Side-chain substitutions in an antibody Fv against barstar

The target is a barstar from Pseudomonadota, a member of the family of small proteins that inhibit the ribonuclease barnase. The site is mostly helical, with a short adjoining loop, and mixes acidic, hydrophobic and basic side chains.

Target sequence: MSATEAVVVMDGTRLVGHDKFHDSFAETFGFPDFYGRNMDAWIDCMSCLDDPDAGMSKLTIEPGKALTVRINNYLHFKDAAPQQWVDLMECAAFVNWRRTEKGRGAVLALAFYD

Starting antibody Fv: VH: QVQLQESGPGLVKPSETLSLTCTVSGFSVEYSGWHWVRQAPGKGLEWLGVIYAGSGPTYNTPFTSRLTISVDTSKNQFSLKLSSVTAADTAVYYCARSKILALDHWGQGTLVTVSS VL: EIVLTQSPDFQSVTPKEKVTITCRASQSVNVYLHWYQQKPDQSPKLLIKHISVLVSGIPSRFSGSGSGTDFTLTINSLEAEDAATYYCQQFFKYIATFGQGTKLEIK

Computed backbone of the complex, before any changes:
């Protein structure tokens, strides 16, 4: 999917637990069959959102744009899975940091709705 | 706080299987990468492999035929088995956790001696 | 396999002096180059991750720099407690490797 406003909505209640988290992201973004189902694999996939030729996500955005991932029910996710919450924050920040270190713009933003 | 502790026999006979367990507290092994690293006496660090609970292990190339790394999420542990050991496998064995590919927490290490 | 070569293997250093340890990778490791300190009879301790990010609780006299294949660990004013062996490590793709280590001793 290529979105001009580039917002994807996810349900925080569906992110609780290792399998649910990775299933939700893999389905929403269309990660490849070889997706490693860990946060290091997640970083690799999300770092390529503006590169449709990379084959790391079926959902892509225009080069130079950023995608907002809006997480509804975020307090439920944060309270039920505090370790996953911290991992999500750190890994999303790392995605943008790694791109910025190579002179590229940020590709990912998180927004939280309860 | 995250803590890792290696356990297992300190003496293993040649040709047998070295078996170690790392018990993790303060963090779930369901998340992050879980590593084994060893250090022969007086030598440097040697990476053996990593496991992620959702995907399985990756091994350093020389060990692919002898090494098994596994995880037990119900016990919050991960394990190493190294078959057909020789004196060259005598080392201190460390377990470690990675986040964003950096090994940020290590066990205290356990010496395993391979001797008749 | 990505080979990491450290220099020097050994260095005897006077307290308060600046120490530089280098790590050269046989191919690019992106940002996945890390530094560890290991004191005698202790586990390694992560000092610097991702080339230059100082780990919480590590003294600010430690710093890291470099890019691509050439990396440097710097200790700006050596303290006696810094006597240890230092390792660089990469984990860019599937297999991690360590450098051979650099042993620092206090004169």
């Amino acid at each position: 999917m290529s979105a001009t406003e580039a917002v994807v909505v996810m349900d925080g209640t569906r992110l609780v637990g290792h399998d649910k988290f990775h299933d939700s992201f893999a389905e929403t973004f269309g990660f490849p069959d070889f997706y490693g189902r860990n946060m290091d694999a997640w970083i690799d996939c999300m770092s390529c959102l503006d590169d449709p030729d990379a084959g790391m996500s079926k959902l892509t955005i225009e080069p130079g744009k950023a995608l907002t991932v809006r997480i509804n029910n975020y307090l439920h996710f944060k309270d039920a899975a505090p370790q996953q919450w911290v991992d999500l924050m750190e890994c999303a920040a790392f995605v943008n940091w790694r791109r910025t270190e190579k002179g590229r713009g940020a590709v990912l933003a998180l927004a939280f709705y309860d | 706080q995250v803590q890792l502790q290696e356990s297992g026999p300190g003496l293993v006979k040649p040709s047998e299987t070295l078996s170690l367990t790392c018990t993790v507290s303060g963090f779930s092994v369901e998340y992050s990468g879980w590593h084994w690293v060893r250090q022969a006496p007086g030598k440097g660090l040697e990476w053996l492999g990593v496991i992620y609970a959702g995907s399985g292990p990756t091994y350093n190339t020389p060990f692919t035929s002898r090494l098994t790394i596994s995880v037990d999420t119900s016990k919050n542990q991960f394990s190493l088995k190294l078959s057909s050991v020789t004196a060259a496998d005598t080392a201190v064995y460390y377990c470690a956790r990675s986040k964003i590919l950096a090994l940020d927490h290590w066990g205290q290490g356990t010496l395993v001696t391979v001797s008749s | 396999e990505i080979v990491l070569t450290q220099s020097p293997d050994f260095q005897s250093v006077t307290p308060k002096e600046k120490v530089t340890i280098t790590c050269r990778a046989s191919q690019s490791v992106n940002v996945y180059l890390h530094w560890y300190q290991q004191k005698p009879d202790q586990s390694p301790k992560l000092l610097i991750k991702h080339i230059s990010v100082l780990v919480s609780g590590i003294p600010s006299r430690f710093s890291g720099s470099g890019s691509g294949t050439d990396f440097t660990l710097t200790i700006n004013s050596l303290e006696a407690e810094d006597a240890a062996t230092y390792y660089c490590q990469q984990f860019f793709k599937y297999i991690a490797t360590f450098g051979q280590g650099t042993k620092l001793e206090i004169k």

Residues are numbered sequentially along each chain, not by an antibody convention. All structures and effects on binding are computed rather than measured. Each round alters the baseline, meaning the best design so far, which at first is the starting Fv.

1. Heavy-chain S55F replaces a CDR-H2 serine that hydrogen-bonds to the backbone of target Gly36. Of the two, the baseline and the S55F variant, the better predicted binder is by far the baseline. The variant cannot be placed reliably on the target. Phenylalanine has no hydroxyl for that bond, and its ring may be too bulky to sit against the target loop.

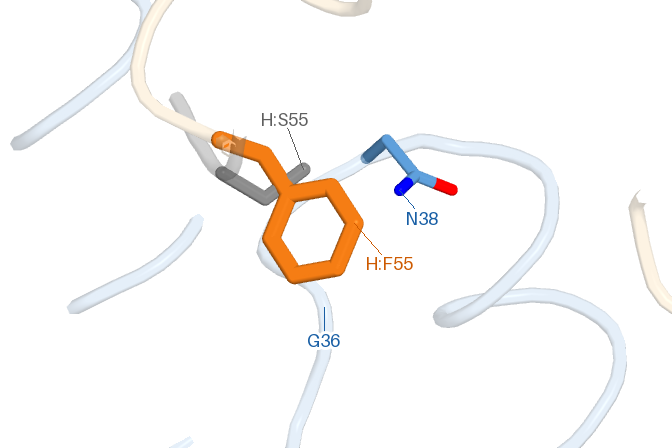
Heavy-chain S55F near target Gly36 and Asn38, with the old side chain in gray, the new one in orange and target residues in blue. These views use one predicted model apiece and draw its polar contacts as dashes; the text goes by what most predictions agree on, which may be fewer bonds.

2. Heavy-chain F27G+K99H changes a CDR-H1 ring resting on target Gln83 and a CDR-H3 lysine that forms salt bridges with target Asp87 and Glu90. The variant is predicted to bind far less avidly than the baseline and is dropped. Gly27 only grazes Gln83, and His99 offers just a hydrogen bond to Glu90. A shorter, mostly neutral histidine is plausibly a poor partner for these acids, though the substitutions are not separated here.

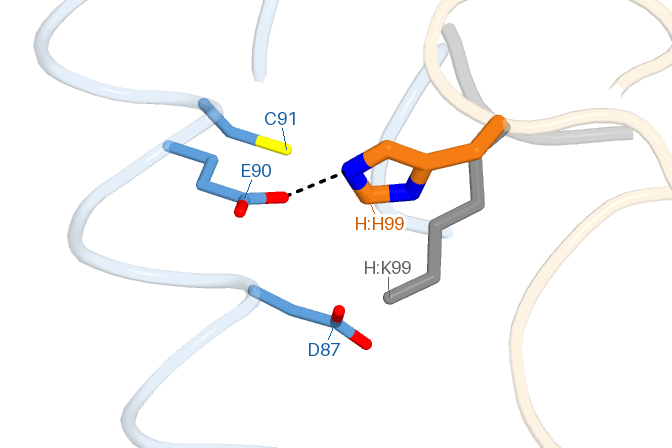
Heavy-chain K99H with target Asp87, Glu90 and Cys91.

3. Heavy-chain Y31R alters a CDR-H1 tyrosine lying against target His18 and Gln84. If it is introduced, binding is expected to weaken greatly, so the baseline stands. No dependable bound structure emerges. A flexible, charged arginine may be a poor stand-in for a flat ring on this surface.

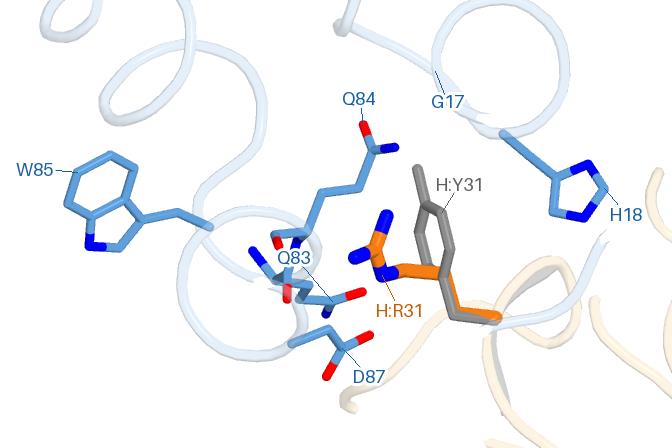
Heavy-chain Y31R overlaid on the baseline pose, near target His18, Gln83 and Gln84.

4. Light-chain Y32R replaces a CDR-L1 tyrosine that contacts target Phe94 and hydrogen-bonds to target Arg98. Predicted affinity is sharply diminished versus the baseline, and the tyrosine stays. The variant's binding geometry is uncertain, but losing the ring and placing a positive charge beside Arg98 could both be costly.

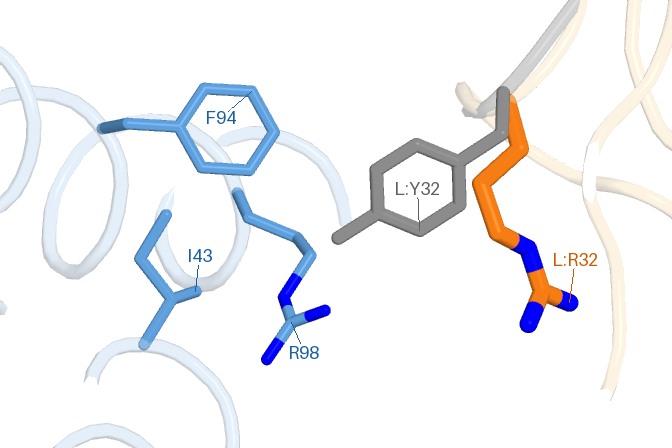
Light-chain Y32R overlaid on the baseline pose, near target Ile43, Phe94 and Arg98.

5. Heavy-chain S28G+I100D changes a CDR-H1 serine whose backbone hydrogen-bonds to target Gln83 and a CDR-H3 isoleucine nestled against target Ile43, Cys91 and Phe94. By prediction, the pair leaves the Fv binding far less tightly, and it is set aside. The new contacts cannot be assigned with confidence. Burying a carboxylate in a hydrophobic patch is a likely penalty, although added flexibility from glycine may contribute.

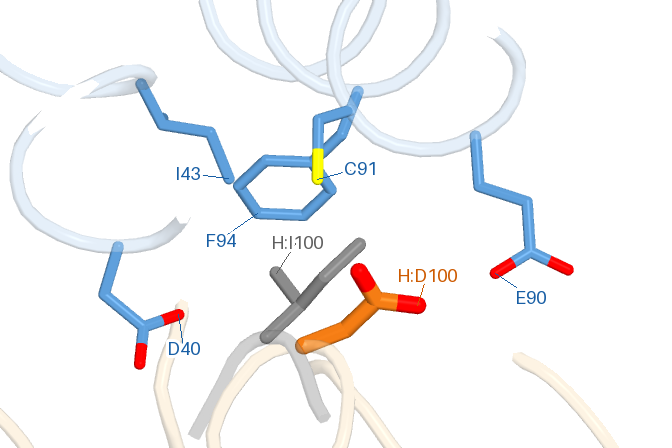
Heavy-chain I100D overlaid on the baseline pose, near target Ile43, Cys91 and Phe94.

6. Heavy-chain S28N changes only the serine whose backbone bonds to target Gln83. Between the baseline and this variant, neither is the clearly better predicted binder, so serine remains. Asn28 just brushes Gln83 and the hydrogen bond is gone, which suggests that this bond adds little.

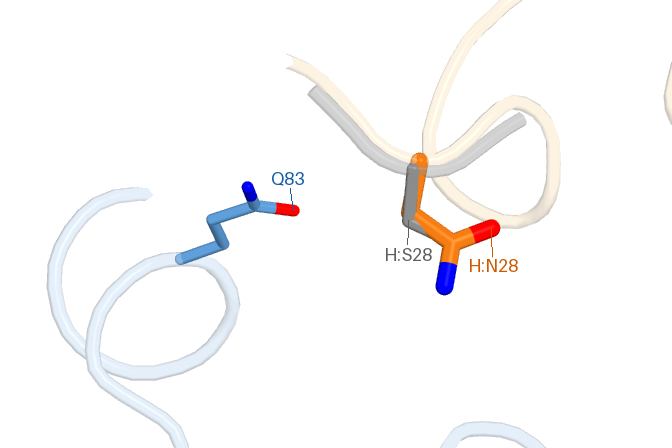
Heavy-chain S28N beside target Gln83.

7. Heavy-chain F27S swaps the ring resting on target Gln83 for a small polar side chain. The variant is expected to bind about as well as the baseline, which is unchanged. Ser27 hardly reaches Gln83, so the ring seems dispensable. By inference, K99H is the likelier cause of the loss in round 2, though glycine need not behave like serine.

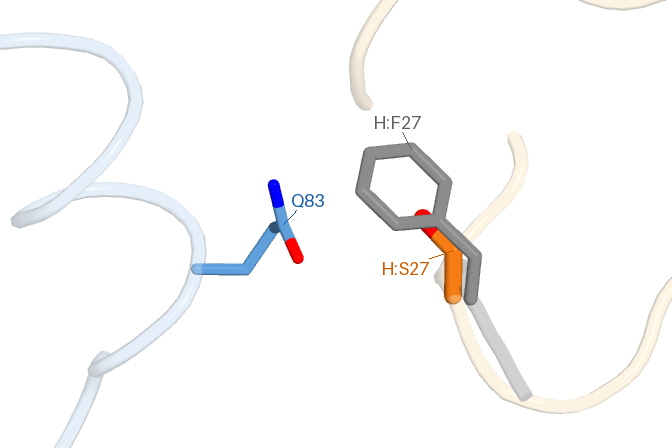
Heavy-chain F27S beside target Gln83.

8. Heavy-chain S55L+I100L replaces the serine bonded to the backbone of target Gly36 and the isoleucine against target Ile43, Cys91 and Phe94. If both leucines are introduced, modelled binding weakens severely, so neither is kept. The complex has no well-defined arrangement. As in round 1, a larger nonpolar residue at position 55 may crowd the loop, but leucine's different branching could also fit poorly at position 100.

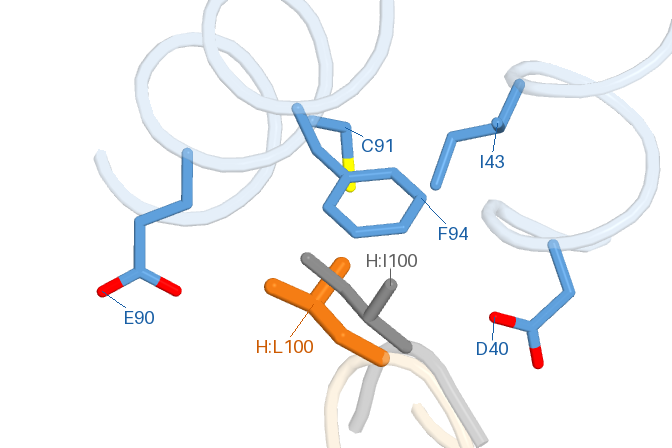
Heavy-chain I100L overlaid on the baseline pose, near target Ile43, Cys91 and Phe94.

9. Light-chain S52K changes a CDR-L2 serine that has no consistent contact with the target. Predicted affinity is improved, and the variant becomes the baseline. Lys52 forms a salt bridge with target Glu101. Its long, positively charged side chain apparently spans a gap that serine cannot, extending the interface.

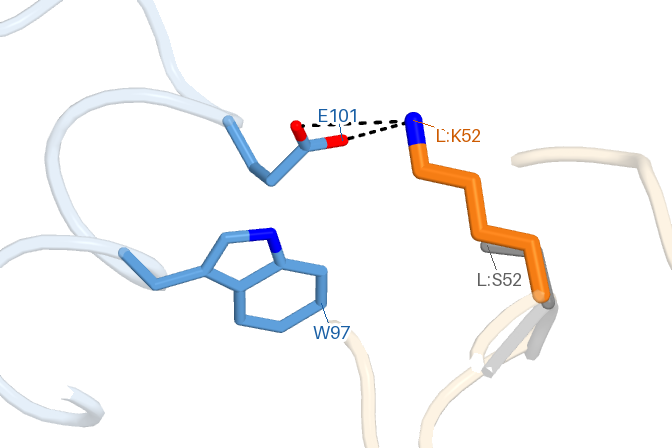
Light-chain S52K with target Trp97 and Glu101.

10. Heavy-chain Y52D + light-chain Y32F alters a pair of tyrosines. The first, in CDR-H2, lies against target Asn38 and Asp40 and hydrogen-bonds to Asp40; the second lies against target Phe94 and Arg98 and hydrogen-bonds to Arg98. In the computation, the pair leaves the Fv binding much less tightly, and the baseline holds. No trustworthy pose is available. Aspartate may be repelled by Asp40, while phenylalanine loses only a hydroxyl, but their separate costs are unknown.

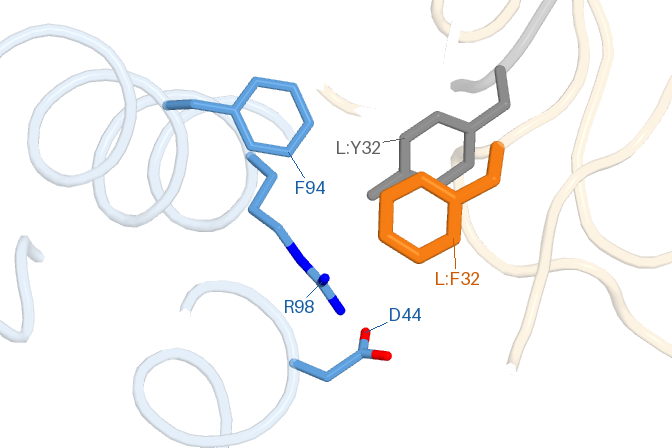
Light-chain Y32F with target Asp44, Phe94 and Arg98.

11. Light-chain V53Y enlarges a CDR-L2 valine that skims target Trp97. Of the two designs, the baseline is the better predicted binder and is retained. Tyr53 presses against Trp97 and hydrogen-bonds to it, but heavy-chain Tyr52 loses its packing against target Asp40. The larger ring may shift the Fv, so that a local gain costs contact elsewhere.

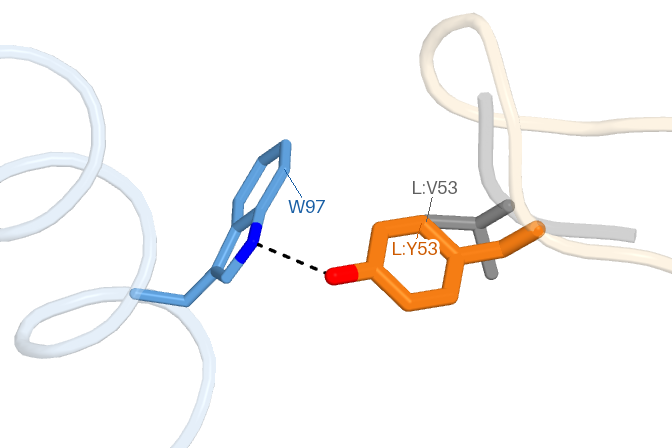
Light-chain V53Y beside target Trp97.

12. Heavy-chain Y31H + light-chain N30D changes the tyrosine against target His18 and Gln84 and a CDR-L1 asparagine in faint contact with target Arg98 and Lys102. The variant is predicted to bind far more avidly, and both substitutions enter the baseline. Asp30 forms salt bridges with Arg98 and Lys102, while His31 settles against target Gln83. Heavy-chain Lys99 regains a bridge to target Glu90, seen at the start but absent from the preceding baseline, and light-chain Tyr32 loses its hydrogen bond to Arg98. Charge pairing is an appealing explanation, but neither substitution is tested alone.

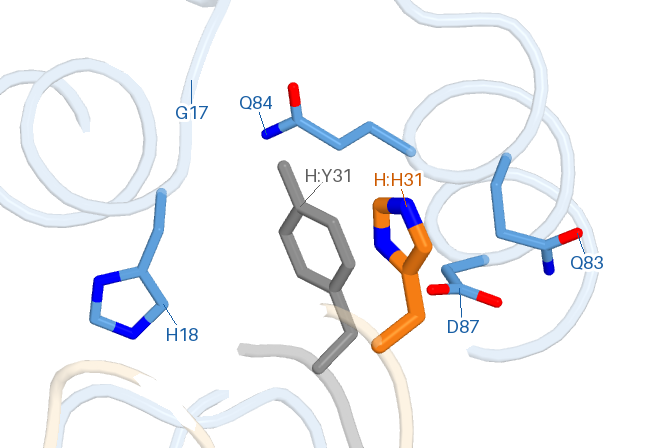
Heavy-chain Y31H with target His18, Gln83 and Gln84.

13. Heavy-chain I100H replaces the isoleucine covering target Ile43, Cys91 and Phe94. If it is introduced, binding is expected to stay about the same, so isoleucine remains. His100 keeps Cys91 and Phe94 but not Ile43. Heavy-chain Lys99 also loses its bridge to target Asp87, and light-chain Val31 its contact with Phe94. A mostly neutral ring may cover the patch adequately, though the contacts do not explain why these losses cost so little.

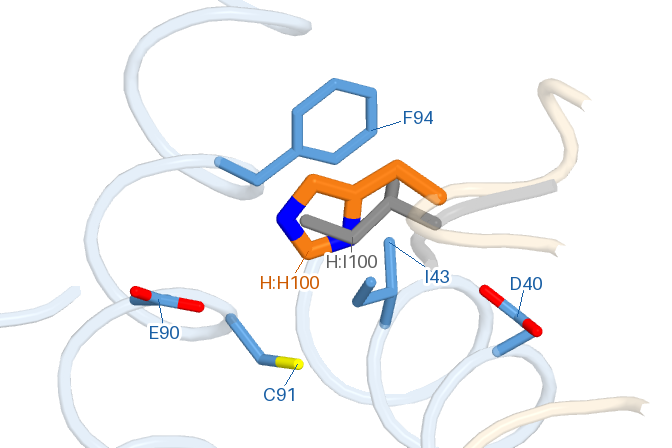
Heavy-chain I100H with target Ile43, Cys91 and Phe94.

14. Heavy-chain G54S + light-chain Y32A changes a CDR-H2 glycine that grazes target His18 and the tyrosine against target Phe94 and Arg98. Computed affinity is diminished versus the baseline, and the pair is dropped. Ser54 hydrogen-bonds to the backbone of target Gly36 and Arg37 and leans on Arg37, whereas Ala32 makes no lasting contact. Heavy-chain His31, Ser55 and Ile100 gain packing against target His18, Gly36 and Glu90, respectively. Losing the aromatic ring plausibly outweighs these additions, though neither change is isolated.

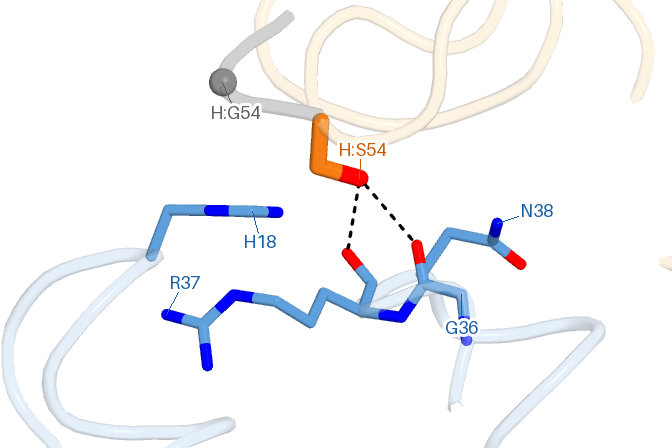
Heavy-chain G54S with target His18, Gly36 and Arg37.

15. Heavy-chain L101H replaces a CDR-H3 leucine that sits against target Asp40. The prediction is that it leaves the Fv binding less tightly, so the baseline stands. His101 still touches Asp40, and heavy-chain His31 and Ser55 gain contact with target Gln84 and Gly36, respectively. These contacts do not account for the decline.

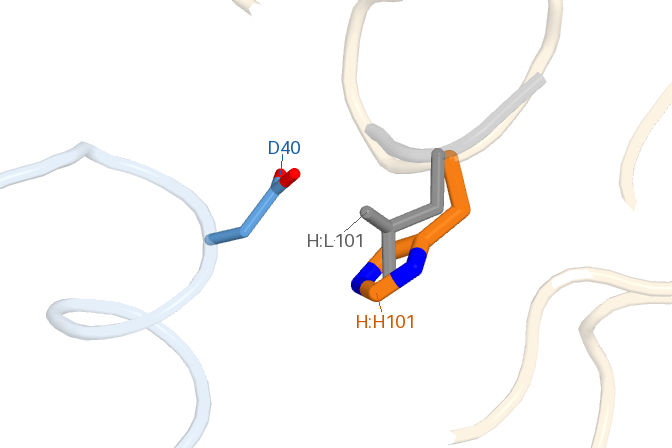
Heavy-chain L101H beside target Asp40.

16. Heavy-chain L101R replaces the same leucine against target Asp40. Of the two designs, the better predicted binder is the variant, which becomes the baseline. Arg101 preserves the Asp40 contact and adds a salt bridge to target Asp44. Arginine seems to supply the reach and steady positive charge that both leucine and histidine lack.

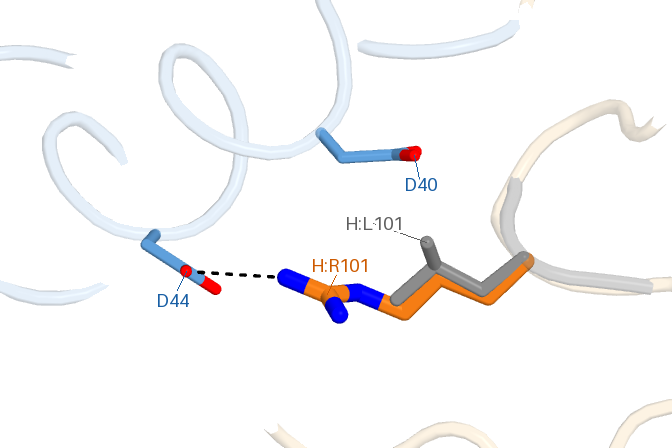
Heavy-chain L101R with target Asp40 and Asp44.

17. Heavy-chain F27P+I100A changes the ring on target Gln83 and the isoleucine on target Ile43, Cys91 and Phe94. The variant is expected to bind less avidly than the baseline and is not kept. Pro27 has no stable contact, and Ala100 reaches only Phe94. Because serine is tolerated at position 27, reduced hydrophobic coverage is a reasonable explanation, although proline could also distort CDR-H1.

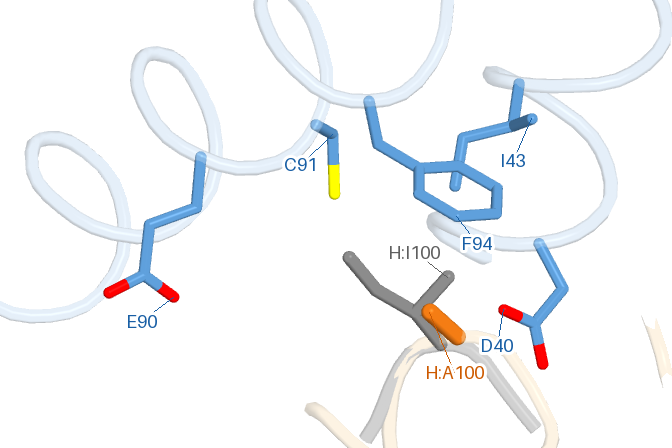
Heavy-chain I100A with target Ile43, Cys91 and Phe94.

The best design overall is the round 16 variant, which carries heavy-chain Y31H+L101R and light-chain N30D+S52K. It is predicted to bind far better than the starting Fv, and its interface is modelled with confidence.

Final sequence: VH: QVQLQESGPGLVKPSETLSLTCTVSGFSVEHSGWHWVRQAPGKGLEWLGVIYAGSGPTYNTPFTSRLTISVDTSKNQFSLKLSSVTAADTAVYYCARSKIRALDHWGQGTLVTVSS VL: EIVLTQSPDFQSVTPKEKVTITCRASQSVDVYLHWYQQKPDQSPKLLIKHIKVLVSGIPSRFSGSGSGTDFTLTINSLEAEDAATYYCQQFFKYIATFGQGTKLEIK

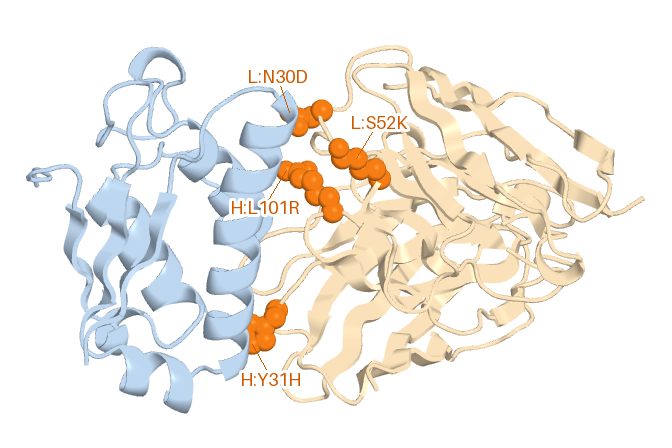
The whole final complex, with the target in pale blue, the Fv in pale orange and side chains that differ from the start as orange spheres.

The predictions favor a binder that covers this target's hydrophobic patch and matches the charges around it. Heavy-chain position 100 suits a sizeable, uncharged side chain, with isoleucine covering target Ile43, Cys91 and Phe94 and histidine doing about as well. Light-chain Val31, Tyr32, His50 and Val53 together cover target Phe94 and Trp97, and heavy-chain Tyr52 meets target Asn38 and Asp40.

Long, positive side chains are favored opposite the target's acids: heavy-chain Lys99 at Asp87 and Glu90, heavy-chain Arg101 at Asp44, and light-chain Lys52 at Glu101. The target's basic Arg98 and Lys102 pair with light-chain Asp30, which is favored in combination with heavy-chain His31. Heavy-chain positions 27 and 28 appear more forgiving, accepting serine and asparagine, respectively.

The predictions disfavor arginine at heavy-chain 31 or light-chain 32, large rings at heavy-chain 55 or light-chain 53, and histidine at heavy-chain 101. Paired substitutions also argue, less directly, against aspartate at heavy-chain 52 or 100, histidine at heavy-chain 99, and alanine at heavy-chain 100 or light-chain 32. Extra contacts alone do not ensure better predicted binding; the favored variants add complementary charge while keeping the hydrophobic patch covered.